Reading a nanobody interface, substitution by substitution

How does a binder grip a surface that mixes greasy side chains, charges and exposed backbone? Nonpolar groups favor burial, while polar groups buried with them need partners to replace the water they lose. That is the problem on this stretch of helix, strand and loop in a DUF448 domain-containing protein from Heimdallarchaeum.

Target sequence: MKPPICVICGKRFSPGTGDIIYFKETEEVKEWNKKMEREGRVGHPINAEWFCNEHLEQASKLRDLPIQEAMAKLKLIYSSKEN

Starting nanobody: EVQLVESGGGLVQPGGSLRLSCAASGRTDSIFTMAWFRQAPGQEREFVAGINLLGGRRLYADSVRGRFTNSRDNSKNTLYLQMNSLRAEDTAVYYCAANTDYRHLEFGEDEDYDYWGQGTLVTVSS

Every structure and binding effect here is predicted by computation, not measured. Numbering is sequential along each chain, with no antibody scheme. Substitutions are always in the binder, and each mutant is built on and compared with the incumbent, the best design so far.

Q: Binder I51 has no steady contact, while L54, also in CDR2, packs against target I8, L74 and K75. Will the target be bound less tightly after I51F and L54F?

A: Yes, less tightly, by prediction. The mutant cannot be placed reliably, so crowding by either ring is only a guess.

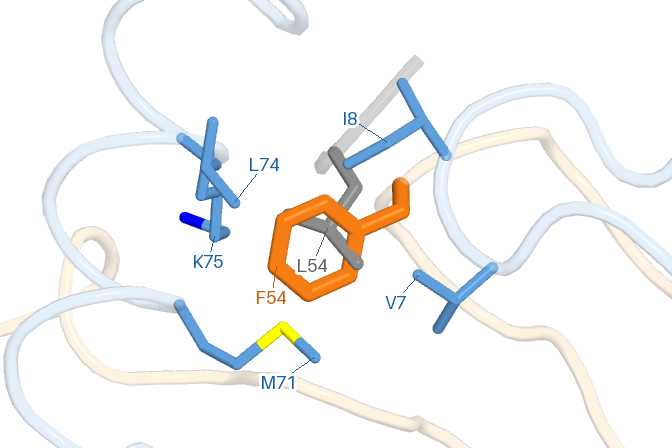
L54F beside target V7, I8, M71, L74 and K75, with the old side chain gray, the new one orange and target residues blue. Dashes in these pictures mark polar contacts in a single prediction; a bond that most other predictions lack is treated as absent in the text.

Q: F32 in CDR1 lies against target M71, A72 and K75, and R57 in CDR2 against target C9. Are F32S and R57L harmful or helpful?

A: Harmful, the model suggests. No trustworthy complex emerges. Serine may leave the helix uncovered, though R57L could also contribute.

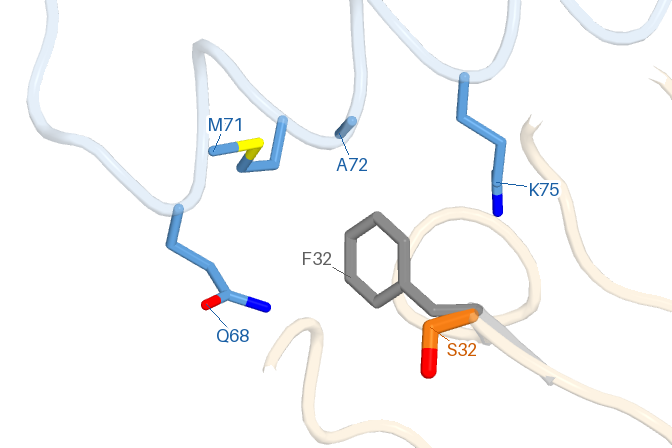
F32S, laid onto the earlier pose, near target M71, A72 and K75.

Q: The backbone of binder I31 hydrogen-bonds to target K75, which L53 also touches. Do I31W and L53S give better affinity than the incumbent has?

A: No, poorer predicted affinity. The pose is uncertain; added bulk or lost nonpolar cover may unsettle the fit around that lysine.

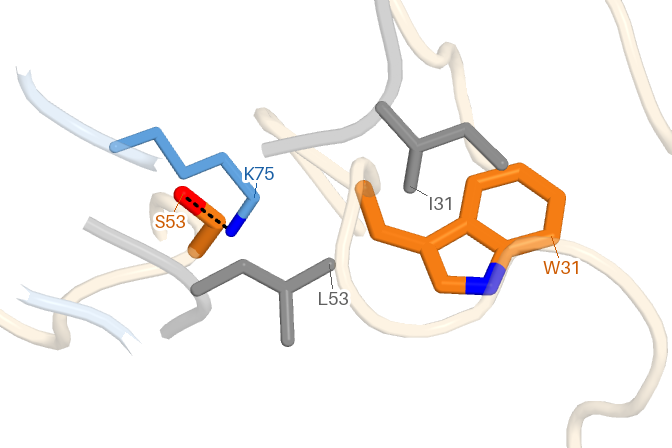
I31W and L53S around target K75.

Q: N52 and G55 in CDR2 only graze target I8. How would you describe the impact of N52R and G55N on binding?

A: Positive, as computed, and both are carried forward. R52 hydrogen-bonds to the backbone of target V7 and I8, while N55 bonds to the I8 backbone and packs against I8 and C9. Binder L54 shifts from I8 to M71. The new side chains probably satisfy exposed backbone groups in the target loop.

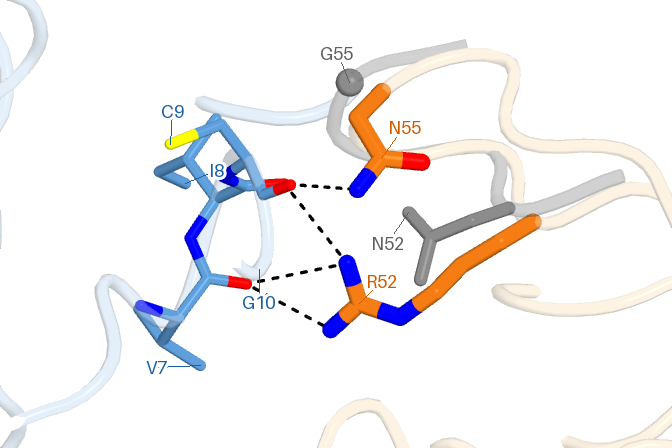
N52R and G55N beside target V7, I8, C9 and G10.

Q: In CDR3, Y102 rests on target E49, I67, Q68 and M71, and G108 has no lasting contact. Is it true that Y102W and G108T would leave binding unaffected?

A: No, predicted binding rises greatly, and both join the incumbent. W102 keeps the helix contacts, reaches target V7 and hydrogen-bonds to E49. An indole, broad and carrying an NH donor, plausibly suits a greasy patch edged by an acid. T108 touches nothing steadily, but its share is not isolated.

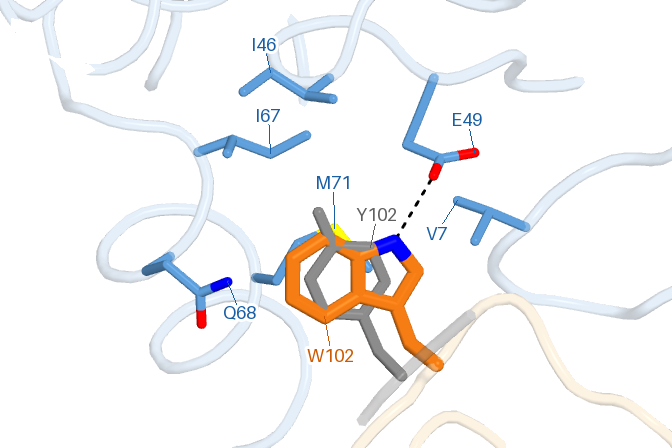
Y102W among target V7, E49, I67, Q68 and M71.

Q: Binder S30 brushes target K75, and R52 bonds to the backbone of target V7 and I8. What is your view: do S30D and R52G make the binder stick better?

A: No, modelled binding is far worse. D30 merely grazes target Q68, G52 loses the bonds, and binder L53 and L54 lose helix contacts. The arginine may have braced the whole loop.

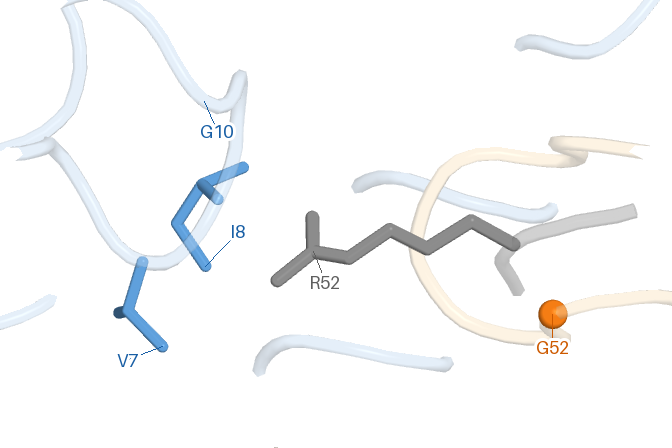
R52G beside target V7, I8 and G10.

Q: Alongside R52's bonds, binder N55 packs against target I8 and C9 and bonds to their backbone. Will the target be bound less tightly after R52Y and N55R?

A: Yes, much less tightly, in the model. Y52 hardly reaches target V7. R55 touches I8, C9 and G10 and bonds to the C9 backbone, but binder L53 and L54 again lose helix contacts. An arginine at 55 seems unable to stand in for one at 52.

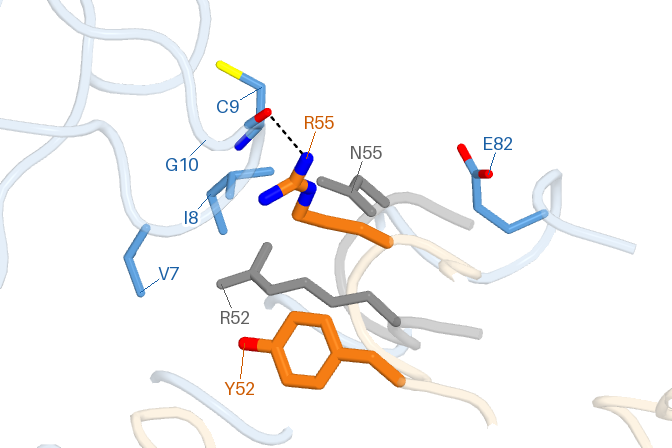
R52Y and N55R near target V7, I8, C9 and G10.

Q: Binder N55 holds target I8 and C9, while W102 covers target V7, I67, Q68 and M71 and bonds to E49. Are the reversions N55G and W102Y harmful or helpful?

A: Harmful, the prediction says. Y102 lacks the V7 and Q68 contacts and the E49 hydrogen bond, while G55 trades the target loop for a backbone bond with Y78. Either loss could be responsible.

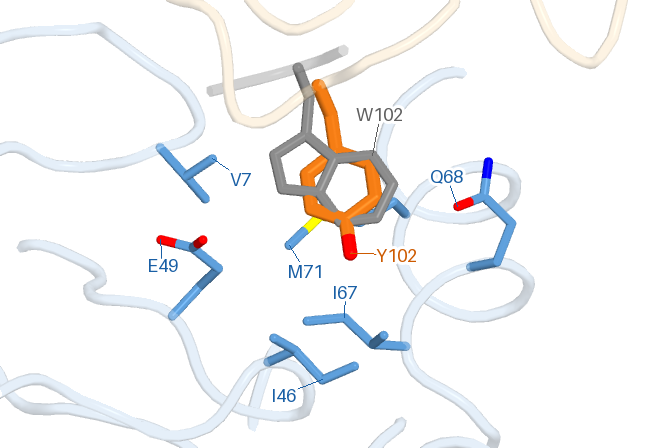
W102Y among target V7, E49, I67, Q68 and M71.

Q: In CDR2, G56 has no steady partner and R58 forms a salt bridge with target E82. Do G56W and R58Y improve on the incumbent's affinity?

A: No, computed affinity is poorer. W56 packs against target S79 and bonds to its backbone, but Y58 finds no partner. The new contact may not repay the lost charge pair or glycine's flexibility.

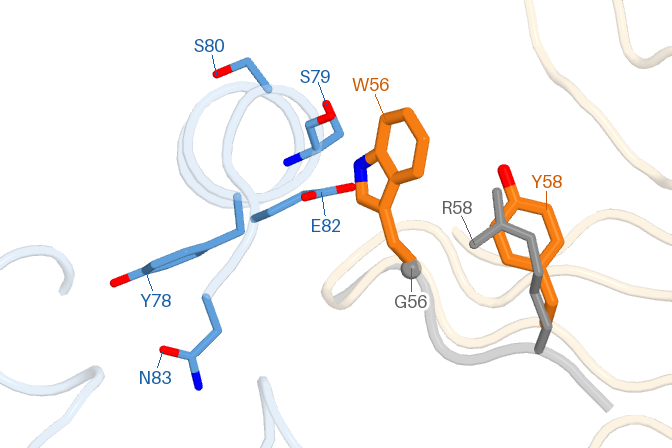
G56W and R58Y near target Y78, S79 and E82.

Q: Binder G56 is still free, while R103 in CDR3 forms a salt bridge with target E49 and bonds to the backbone of I46 and A48. What impact do G56N and R103I have?

A: Strongly negative, by prediction. N56 touches target E82, but I103 only skims E49, and binder T28 and I31 lose their bonds to K75. Isoleucine offers neither charge nor side-chain donors, a likely cause.

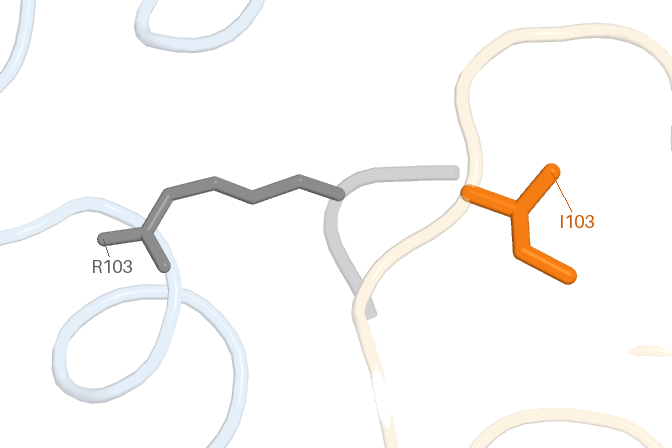
R103I, with the old binder laid onto the new pose and no target residue near enough to draw.

Q: Binder F32 covers target M71 and K75, and L53 leans on K75. Would F32E and L53D leave binding unaffected?

A: No, expected binding drops sharply, with no dependable pose. Acids look tempting beside a lysine, but these positions probably serve to cover its hydrocarbon stem.

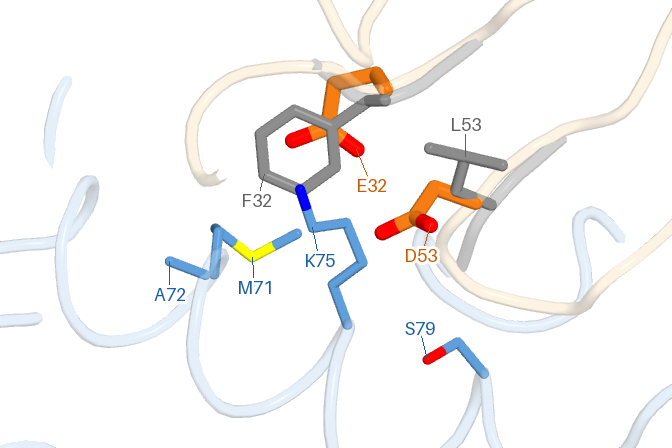
F32E and L53D, laid onto the earlier pose, near target M71, A72 and K75.

Q: The backbone of binder D29 bonds to target K75, and R103 holds target I46, A48 and E49. Do D29G and R103Y make the binder stick better?

A: No, predicted binding is much worse, and the placement is unreliable. Tyrosine cannot form the salt bridge, and glycine may loosen CDR1.

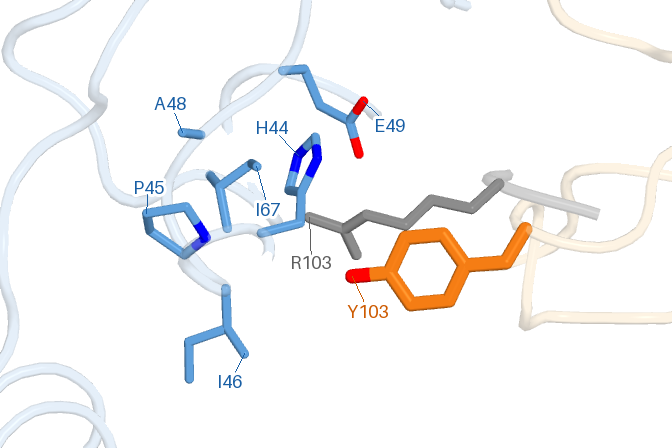
R103Y, laid onto the earlier pose, near target I46, A48 and E49.

Q: Neither H104 nor Y113 in CDR3 touches the target steadily. Will it be bound less tightly after H104R and Y113F?

A: No, more tightly, as computed, and both are kept. Neither new residue makes steady contact, while binder R58 loses its bridge to target E82 and N55 its packing against I8. The contacts do not explain this gain.

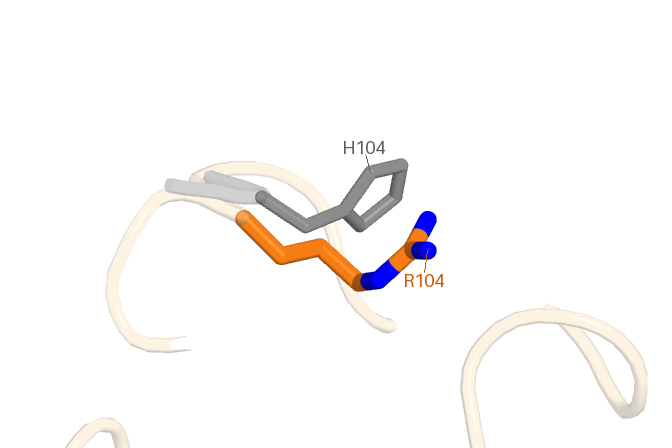
H104R, with no target residue near enough to draw.

Q: Binder M34 in CDR1 has no regular partner, and L53 lies against target K75. Are M34E and L53I harmful or helpful?

A: Neither, the model suggests, so the incumbent stays. E34 makes no steady contact, and I53 still meets K75, presumably because similar nonpolar bulk suffices.

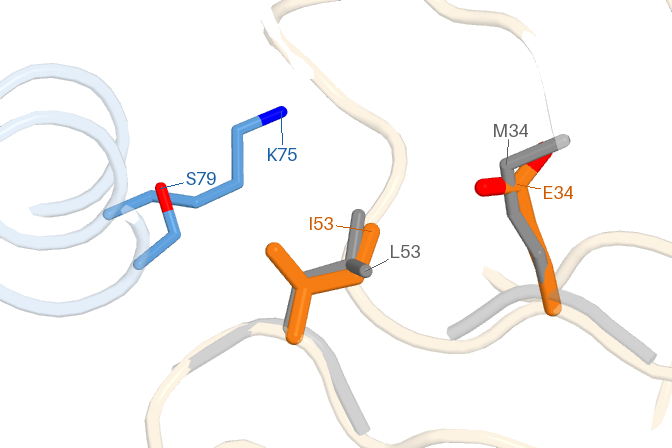
M34E and L53I, with target K75 and S79.

Q: Binder F32 and L54 both pack against target M71 and K75. Do F32K and L54W give better affinity than the incumbent has?

A: No, far poorer predicted affinity, and no convincing complex. A positive charge beside K75 could repel it, and tryptophan may be too large.

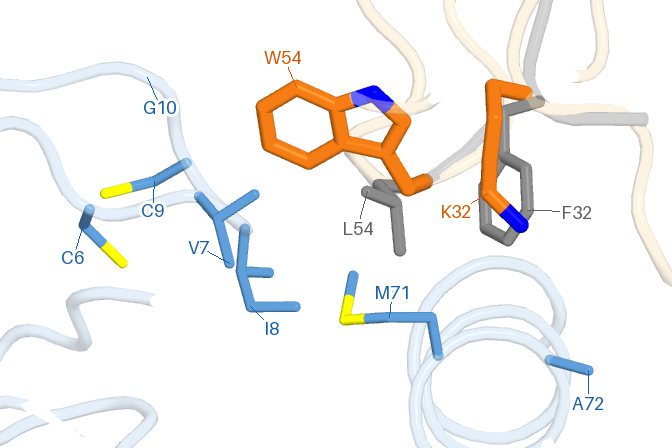
F32K and L54W, laid onto the earlier pose, near target V7, I8, M71 and A72.

Q: Binder I31 bonds through its backbone to target K75, and N55 to the backbone of target I8 and C9. How would you describe the impact of I31T and N55G?

A: Negative, in the model. T31 keeps its bond, whereas G55 again swaps the loop for target Y78, and binder L105 loses target G10. The missing asparagine is the likelier cause, though unproven.

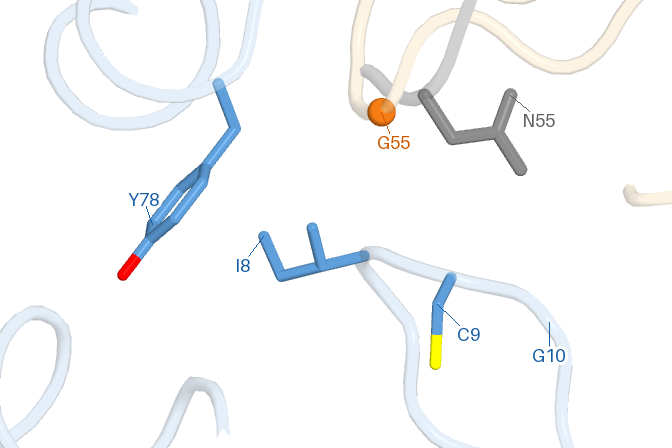
N55G near target I8, C9, G10 and Y78.

Q: Binder S30 skims target K75, and F32 covers target M71 and K75. Is it true that S30P and F32I would leave binding unaffected?

A: No, computed binding falls steeply, and the pose is doubtful. Proline may distort CDR1, or branched isoleucine may not replace a flat ring.

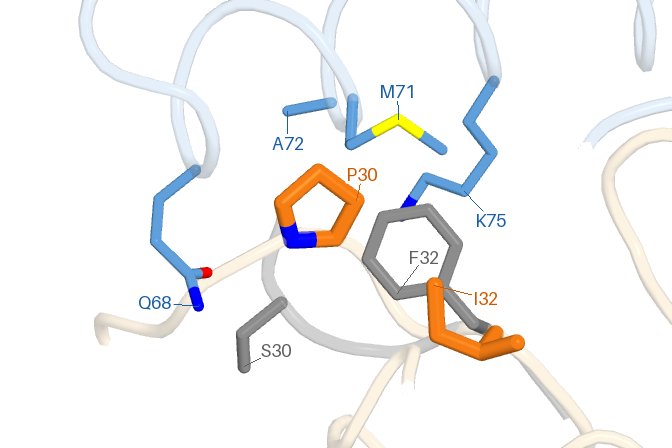
S30P and F32I, laid onto the earlier pose, near target M71, A72 and K75.

Q: Binder R58 now lacks a steady partner, and L105 in CDR3 touches target I5 and G10. Would you say R58L and L105F make the binder stick better?

A: No, predicted binding stays roughly where it was, and neither is kept. L58 stays out of contact. F105 adds target V7, but binder N55 loses its I8 bond, perhaps an even trade.

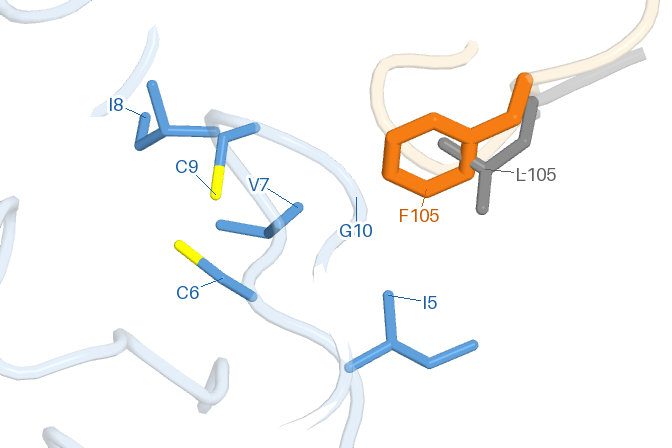
L105F beside target I5, V7 and G10.

The best design overall carries N52R, G55N, Y102W, H104R, G108T and Y113F. It is predicted to bind far better than the start, with moderate confidence in the modelled interface.

Final nanobody: EVQLVESGGGLVQPGGSLRLSCAASGRTDSIFTMAWFRQAPGQEREFVAGIRLLNGRRLYADSVRGRFTNSRDNSKNTLYLQMNSLRAEDTAVYYCAANTDWRRLEFTEDEDFDYWGQGTLVTVSS

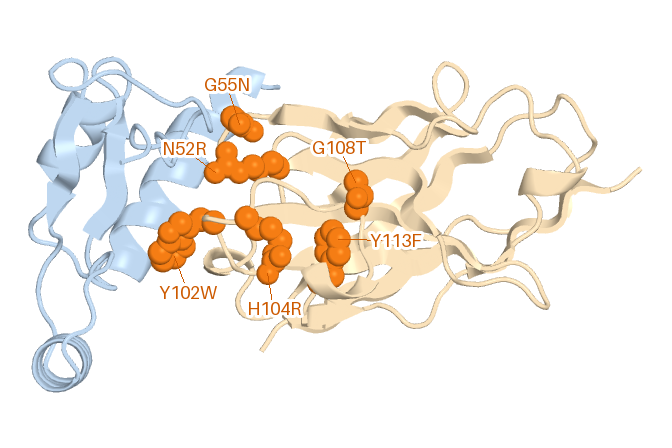
The final complex, target pale blue and binder pale orange, with side chains that differ from the start as orange spheres.

What does this target want? Since substitutions came in pairs, each assignment is an inference. The predictions favor hydrogen-bonding side chains, R52 and N55, against the backbone of target V7, I8 and C9. They favor W102 across target V7, I67, Q68 and M71, with both it and R103 engaging E49. Target K75 takes bonds from the backbone of binder T28, D29 and I31, and nonpolar cover from F32, leucine or isoleucine at 53, and L54. Leucine or phenylalanine at 105 suits target I5 and G10.

The predictions argue against replacing F32, R52 or R103, putting charges or serine at binder 32 or 53, enlarging L54 to an aromatic, and returning N55 to glycine.